The target is Penicillin-binding protein dimerisation domain-containing protein, from Verrucomicrobiales.

Target sequence: MLWAAAGIVGLVMMFFGARFAWREYHLGKPSRIWVPLALREDISMEDQKKLAEQIAEKLRTDAILRQVVVDVGLQEKFGQATEDAAVKELDKRLFVEAGTAKTPAGGQVPSINVGLSGTGHENKVLGEASTRIIKDVWLMLGIDPATGRPLGEPAPDPPGSF

Starting minibinder: MLYTVKFYNKNGELLDEGYHPAFDKDHAIYVAAHTGGFDLDEDDDDSVYSIYVEDSDGNSLSVSLEEIKEIYEEYKKNHLSL

Here is the predicted structure of the unmutated complex.
Amino acid sequence: MLWAAAGIVGLVMMFFGARFAWREYHLGKPSRIWVPLALREDISMEDQKKLAEQIAEKLRTDAILRQVVVDVGLQEKFGQATEDAAVKELDKRLFVEAGTAKTPAGGQVPSINVGLSGTGHENKVLGEASTRIIKDVWLMLGIDPATGRPLGEPAPDPPGSF
Amino acid sequence: MLYTVKFYNKNGELLDEGYHPAFDKDHAIYVAAHTGGFDLDEDDDDSVYSIYVEDSDGNSLSVSLEEIKEIYEEYKKNHLSL
Repeated sequence: MLWAAAGIVGLVMMFFGARFAWREYHLGKPSRIWVPLALREDISMEDQKKLAEQIAEKLRTDAILRQVVVDVGLQEKFGQATEDAAVKELDKRLFVEAGTAKTPAGGQVPSINVGLSGTGHENKVLGEASTRIIKDVWLMLGIDPATGRPLGEPAPDPPGSF
Repeated sequence: MLYTVKFYNKNGELLDEGYHPAFDKDHAIYVAAHTGGFDLDEDDDDSVYSIYVEDSDGNSLSVSLEEIKEIYEEYKKNHLSL
């Protein structure tokens, strides 16, 4: 009876140990957290790539990256010894790429894909940082992050107006 | 913040799961429409029927196909295309 109970405890511990190791293995894999910015269907590939390069160049300025680091708390969250090191780490993780996005009709449109790379362990931090970066991208494009509309436009009608 | 978005067919079976940065739940659904591949015109086991959206604080919402279409079109109408 006693050694049978010890055997059951041993099997339970091995099961949870294996599940923990499997979870740690998968969370250590590469992860990309990003958003497509859908573009007009008729944009040329050259103009799409040029826009992506312009957005990337503006995003990678010290002022913008440093503000993201401060606002999100990335020095601590990326485990960096200095704010400058966190800015360099953010720059290394940032990507702005020309690509395609799906549509609800099953087709694809040109897009600019903006996000951050890291590991599955970092997904929450990557989400926080990429959301903050996407705000800057929208502002660069003249889009109000609070409304999703052009800056300076009137607010839409209240929800109850149907 | 980071949203977890799960896609279900009409039988309640999970088709796909994704993690999307977004400002709010409506933005997360709009992003999911561009990454998860809604199939709004088909009614089969491979078509999205509903979406479950969870924020990083654990607040959750289940959204029907009709609600997804409304949110997507309203958000798209308020958003400038580049």

All structures and binding outcomes here are computational predictions, and none has been measured.

The first design makes the change D39A in a binder loop, and predicted binding stays about level. The aspartate only grazes the target's P104, and alanine does the same. Elsewhere, the binder's E74 gains a salt bridge to target R149, and binder L80 settles against target A38 and L39. These additions bring no clear advantage, so the starting sequence remains the working design.

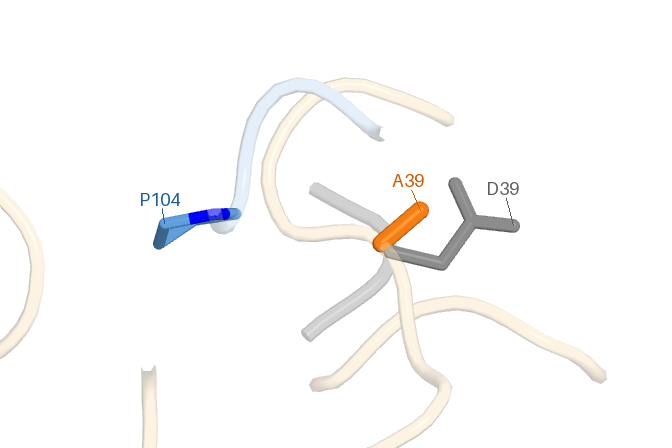
D39A is shown beside target P104, with the old side chain in gray, the new one in orange and the target in blue. Each close-up shows one of several predicted models, with close polar atoms joined by dashes; the text goes by what most predictions agree on, which may be fewer bonds.

F23L, in another binder loop, is predicted to diminish binding sharply. The phenylalanine lies against T131, I134, K135 and W138 on a target helix and also reaches the target's P145. With leucine, the binder can no longer be placed reliably. Leucine is still hydrophobic, but it probably cannot cover this patch as a broad, flat ring does. F23 stays.

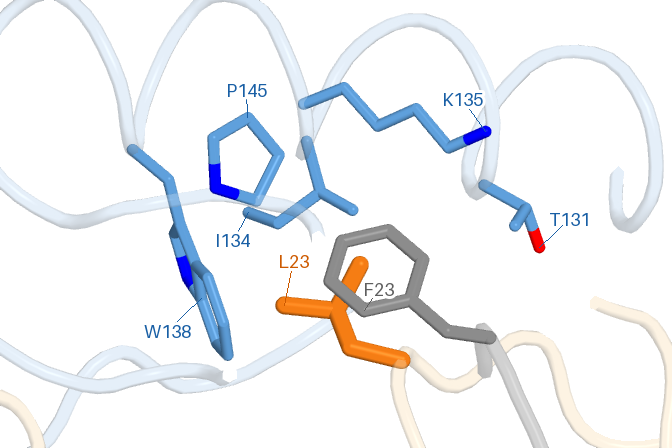
F23L is shown with target T131, I134, K135, W138 and P145.

At the binder's C-terminus, L82H underperforms by a wide margin in silico. The leucine nestles against the target's L39 and L141 while its backbone hydrogen-bonds to that of target R40. The histidine version has no dependable bound structure. A polar ring is plausibly a poor partner for these greasy side chains, and the working design keeps L82.

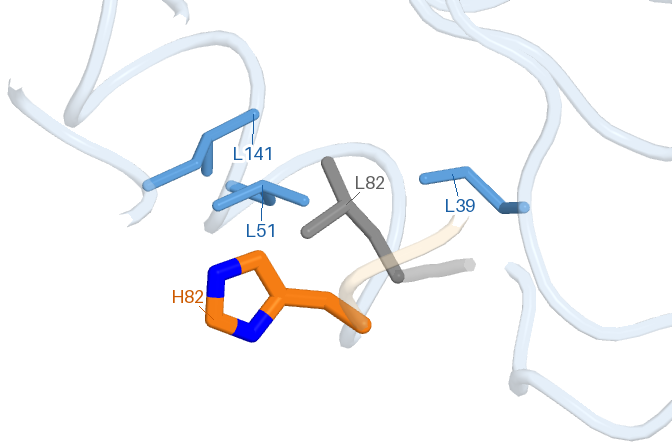
L82H appears among target L39, L51 and L141.

The next design, F23Y, is predicted to diminish binding greatly. Tyrosine adds only a hydroxyl to the ring that rests by the target's I134 and W138, yet the binder's position becomes uncertain. Being aromatic is evidently not enough. The site may lack room for the hydroxyl, or a partner to repay the cost of taking it out of water.

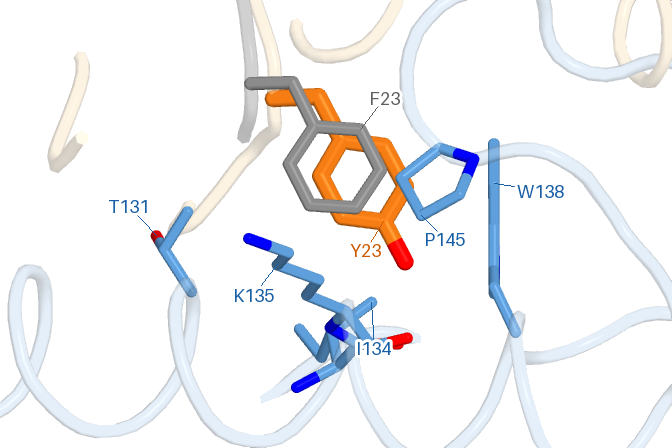
F23Y is laid onto the earlier design's pose, near target T131, I134, K135 and W138.

L40A shortens a side chain in a binder loop and underperforms the working design in silico. Leucine leans on the target's P104, whereas alanine makes no consistent contact with the target. A proline ring offers a small nonpolar surface, and a lone methyl group is probably too short to reach it from here.

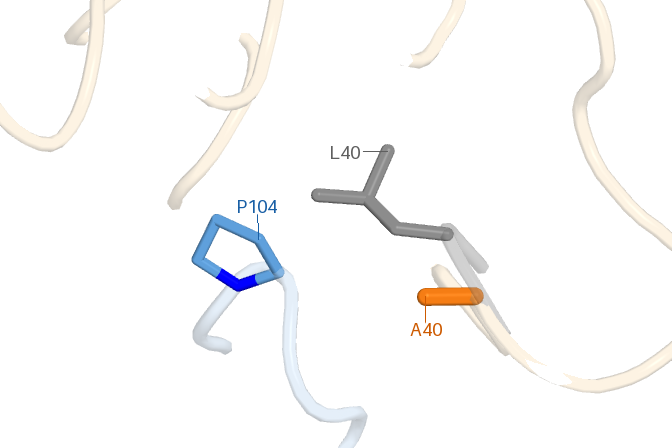
L40A is shown next to target P104.

In the binder's tail, N78E is predicted to diminish binding. Asparagine sits against target R149, and their backbones share a hydrogen bond. Glutamate touches target G148 and R149 but loses that bond. Binder H34 gains contact with target P36, and binder D39 with target A105 and G106, while binder P21 parts from target T131. The lost bond may outweigh the gains, though so much movement makes the cause hard to isolate.

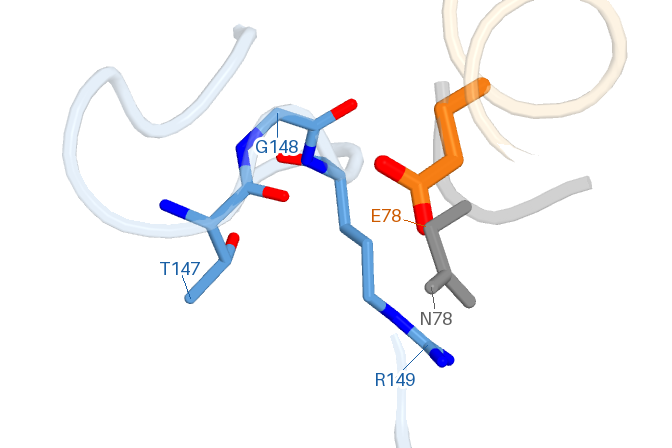
N78E appears alongside target T147, G148 and R149.

Y72R, on the binder's second helix, underperforms severely in silico. The tyrosine rests against target P104, and with arginine no trustworthy complex emerges. Aromatic rings pair well with the face of a proline, an arrangement that a flexible, charged side chain is unlikely to reproduce. The tyrosine is retained.

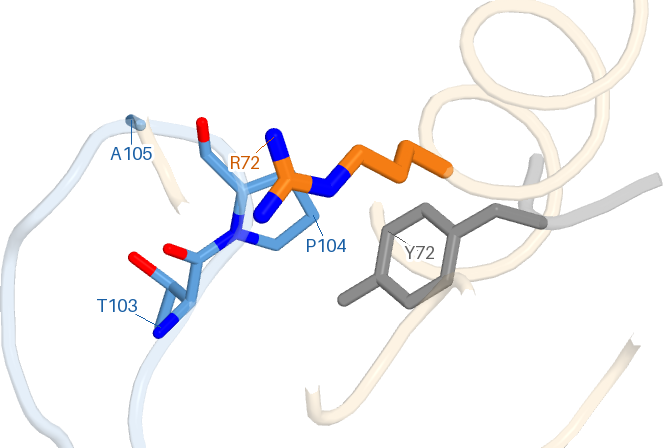
Y72R is overlaid on the earlier design's pose beside target T103, P104 and A105.

Back at binder position 40, L40R is predicted to diminish binding. Leucine's contact with target P104 gives way to an uncertain placement of the whole binder. Arginine has the length that alanine lacks, so reach alone seems insufficient, and the side chain probably needs to be nonpolar too.

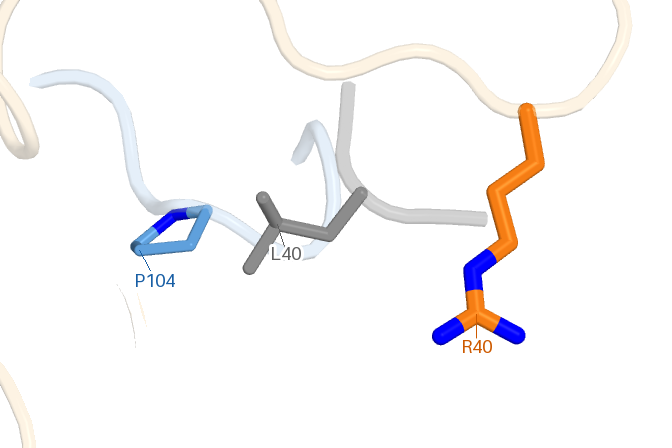
L40R is set onto the earlier design's pose near target P104.

The design carrying Y75R underperforms in silico. In the working design, this tyrosine on the second helix lies against the target's W138. Arginine can stack on tryptophan in principle, but the modelled complex is too uncertain to show any such pairing. The result suggests that an uncharged aromatic ring is the better fit at this position.

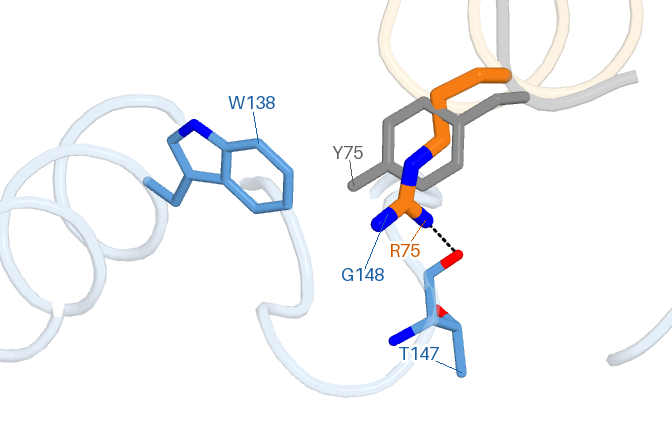
Y75R is shown with target W138, T147 and G148.

With F23A, the prediction is for greatly diminished binding. Alanine removes the ring that spans the target helix from T131 to W138, and the binder finds no well-defined seat. The likely explanation is the loss of a closely fitting nonpolar surface, which would agree with the outcomes for leucine and tyrosine.

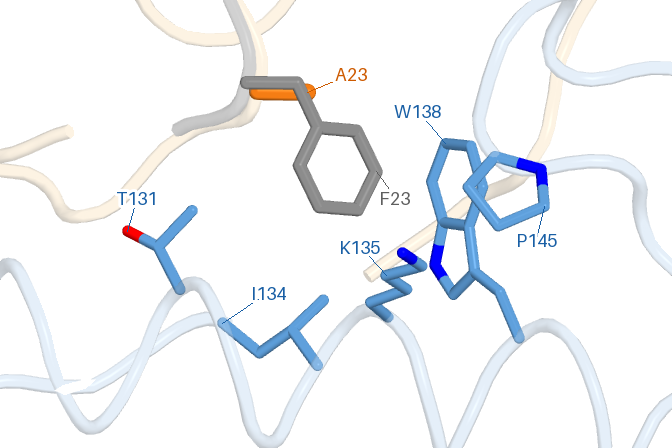
F23A is superimposed on the earlier design's pose, facing target T131, I134, K135 and W138.

L40P underperforms the working design in silico. It gives up the leucine that meets target P104, and where the variant would bind is unclear. Proline is nonpolar, but it has little reach and restricts the loop's backbone. Together with alanine and arginine, it points to a preference for a projecting hydrophobic side chain, so L40 stays.

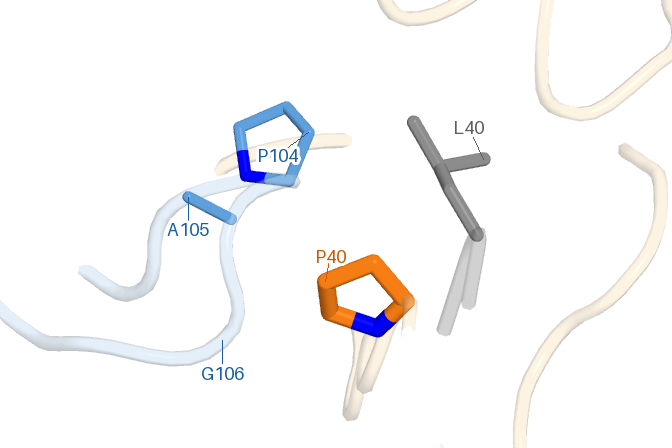
L40P appears beside target P104, A105 and G106.

Y75P is predicted to diminish binding drastically. The ring that meets target W138 is gone, and no reliable binding arrangement remains. Proline also lacks the backbone NH that helps hold a helix together. Distortion of the binder's second helix could explain why this change costs more than arginine does at the same position.

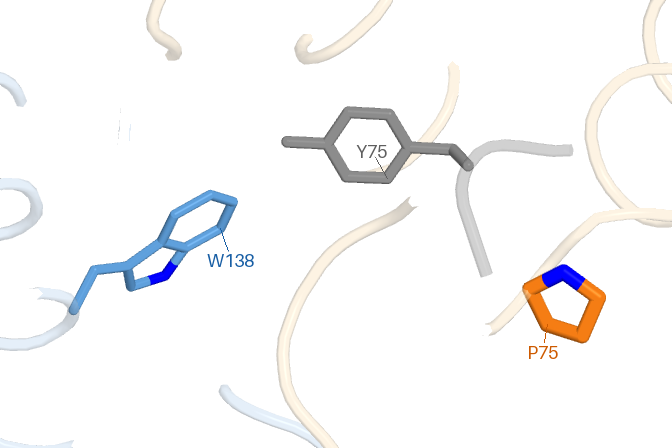
Y75P is laid over the earlier design's pose next to target W138.

In silico, F38L underperforms. This binder loop residue joins L40 and Y72 around the target's P104, and the leucine version cannot be positioned with confidence. Since the change preserves hydrophobic character, the size or flat face of phenylalanine may be what counts against the proline.

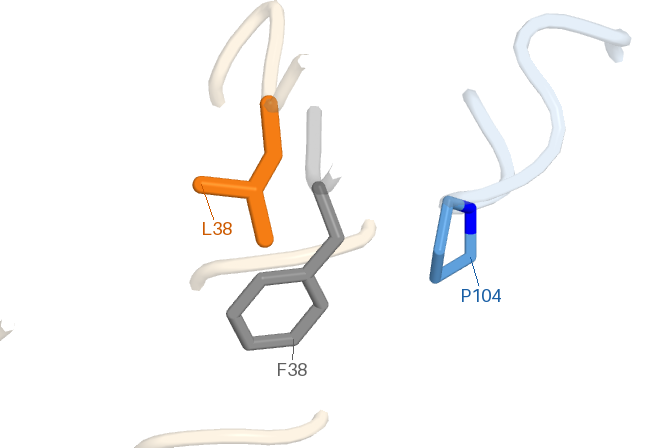
F38L is shown near target P104.

F23W brings a larger ring to the binder and is predicted to diminish binding steeply. Phenylalanine's fit against the target helix and P145 is replaced by an unresolved interface. Smaller, larger and more polar residues all fare much worse here, which suggests a site closely matched to phenylalanine's shape. The working design keeps F23.

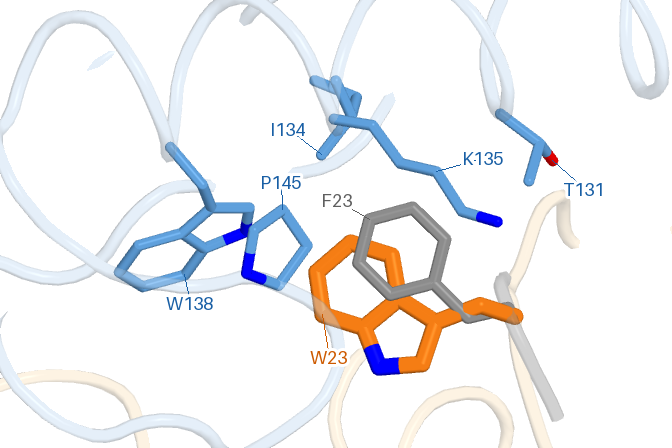
F23W appears with target T131, I134, K135, W138 and P145.

Y19M, on the binder's second strand, performs on a par with the working design in silico. Tyrosine only brushes the target's I33 and N123. Methionine makes fuller contact with N123, while binder P21 loses its contact with target T131. This peripheral position seems to tolerate the swap, but the change is not carried forward.

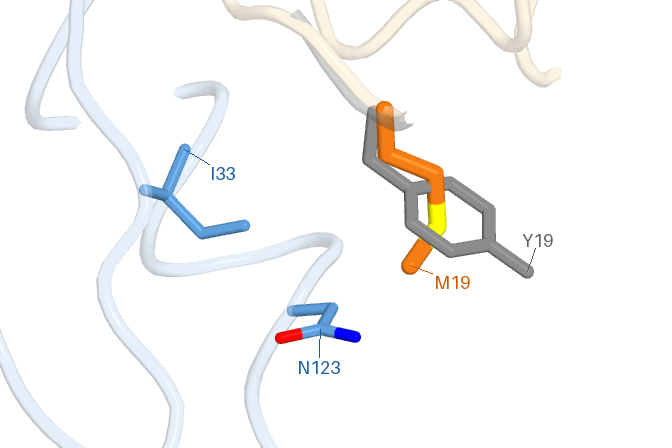
Y19M is shown beside target I33 and N123.

A33N, in the binder's first helix, underperforms in silico. The alanine lies at the edge of contact with target K102, T103 and P104, and with asparagine the binder's placement becomes doubtful. Such light contacts do not explain the result by themselves, though a larger, polar side chain may crowd this spot or unsettle the helix. A33 stays.

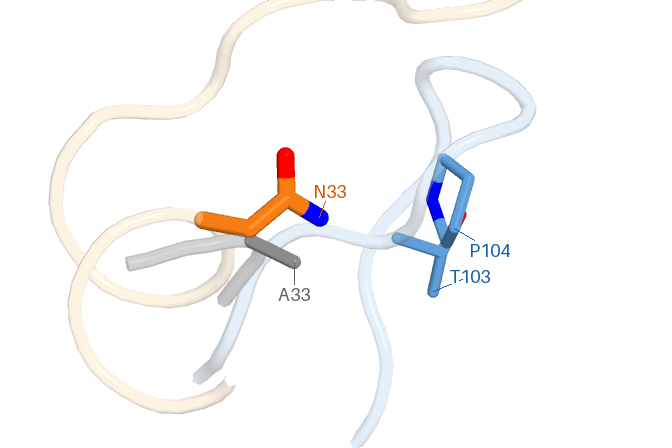
A33N is shown next to target T103 and P104.

H34Q, on the binder's first helix, is predicted to boost binding. Histidine hydrogen-bonds to the backbone of target K102 through both its main chain and its side chain. Glutamine keeps the main-chain bond, drops the other and tucks against target P36 and A101. Further off, binder Y72 gains contact with target T103, and binder E74 forms a salt bridge with target R149.

That salt bridge also appears with D39A, to no clear benefit, so the fit of the slimmer, more flexible glutamine may be the better explanation. H34Q enters the working design.

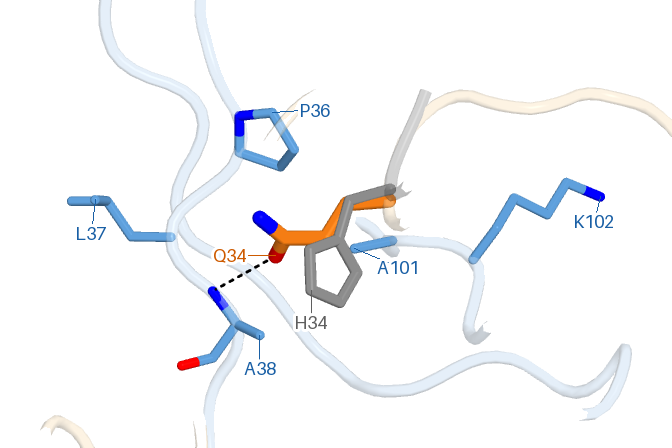
H34Q appears with target P36, L37, A38, A101 and K102.

Made on top of H34Q, T35V outperforms the working design by a wide margin in silico. In that design, the threonine on the first helix touches target P36, whereas valine engages both P36 and W34. The two side chains are similar in shape, but valine has a methyl group in place of the hydroxyl, which probably suits this nonpolar stretch of target strand better.

The binder also shifts on the target. Its P21 gains contact with target G127, its S56 meets target K124, and its D57 forms a salt bridge with the same lysine. Meanwhile, binder P21, F23 and Y72 lose contact with target T131, P145 and T103, respectively. The predicted gain may reflect this reseating as well as the local chemistry. T35V is kept.

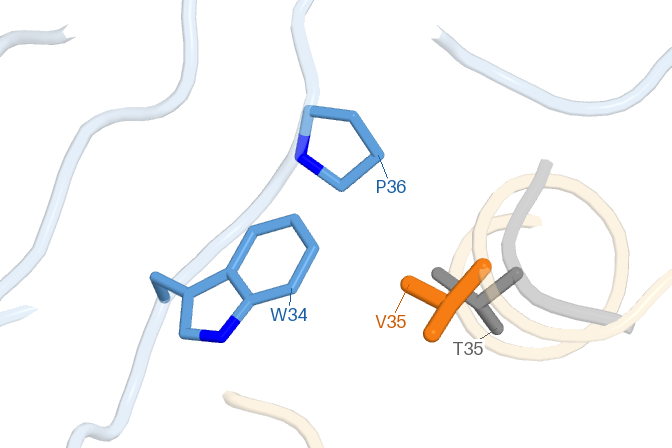
T35V is shown with target W34 and P36.

The best design overall is H34Q/T35V, which far outperforms the starting minibinder in silico and has a confidently predicted interface.

Final minibinder: MLYTVKFYNKNGELLDEGYHPAFDKDHAIYVAAQVGGFDLDEDDDDSVYSIYVEDSDGNSLSVSLEEIKEIYEEYKKNHLSL

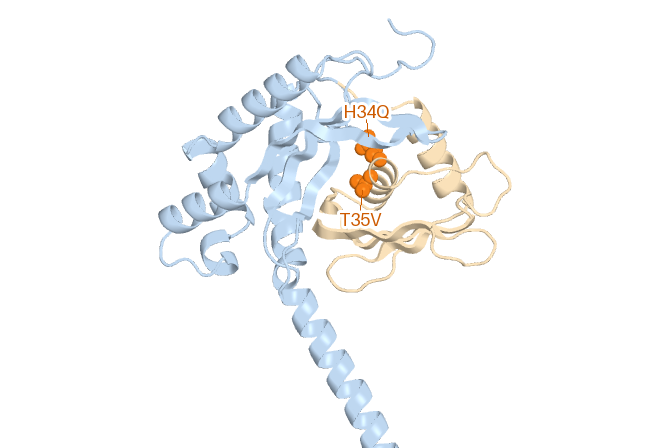
The whole final complex is shown with the target in pale blue, the binder in pale orange and the H34Q/T35V side chains as orange spheres.

Against this target, the predictions favor closely fitted nonpolar side chains at a few key positions. Binder position 23 calls for phenylalanine against target T131, I134, K135 and W138, with alanine, leucine, tyrosine and tryptophan all faring far worse. At binder position 82, leucine suits target L39 and L141 much better than histidine does. On the binder's first helix, the preferred run is a small alanine at 33, glutamine at 34 with its backbone bonded to target K102, and valine at 35 against target W34 and P36. Binder L2 and P21 also contact the target extensively, but no change tests them.

The predictions also favor keeping the binder's aromatic rings at 38, 72 and 75, its leucine at 40 and its asparagine at 78. These preferences come from the starting pose and may not all carry over: in the final model, it is binder Y75 and K76 that lie against target P104, with Y75 hydrogen-bonding to the backbone of target K102 and T103. Binder positions 19 and 39 each tolerate the one swap tried. The changes to avoid are those that shrink a well-fitted hydrophobic side chain, set a charged or polar group against the target's nonpolar patches, or put proline into the binder's second helix.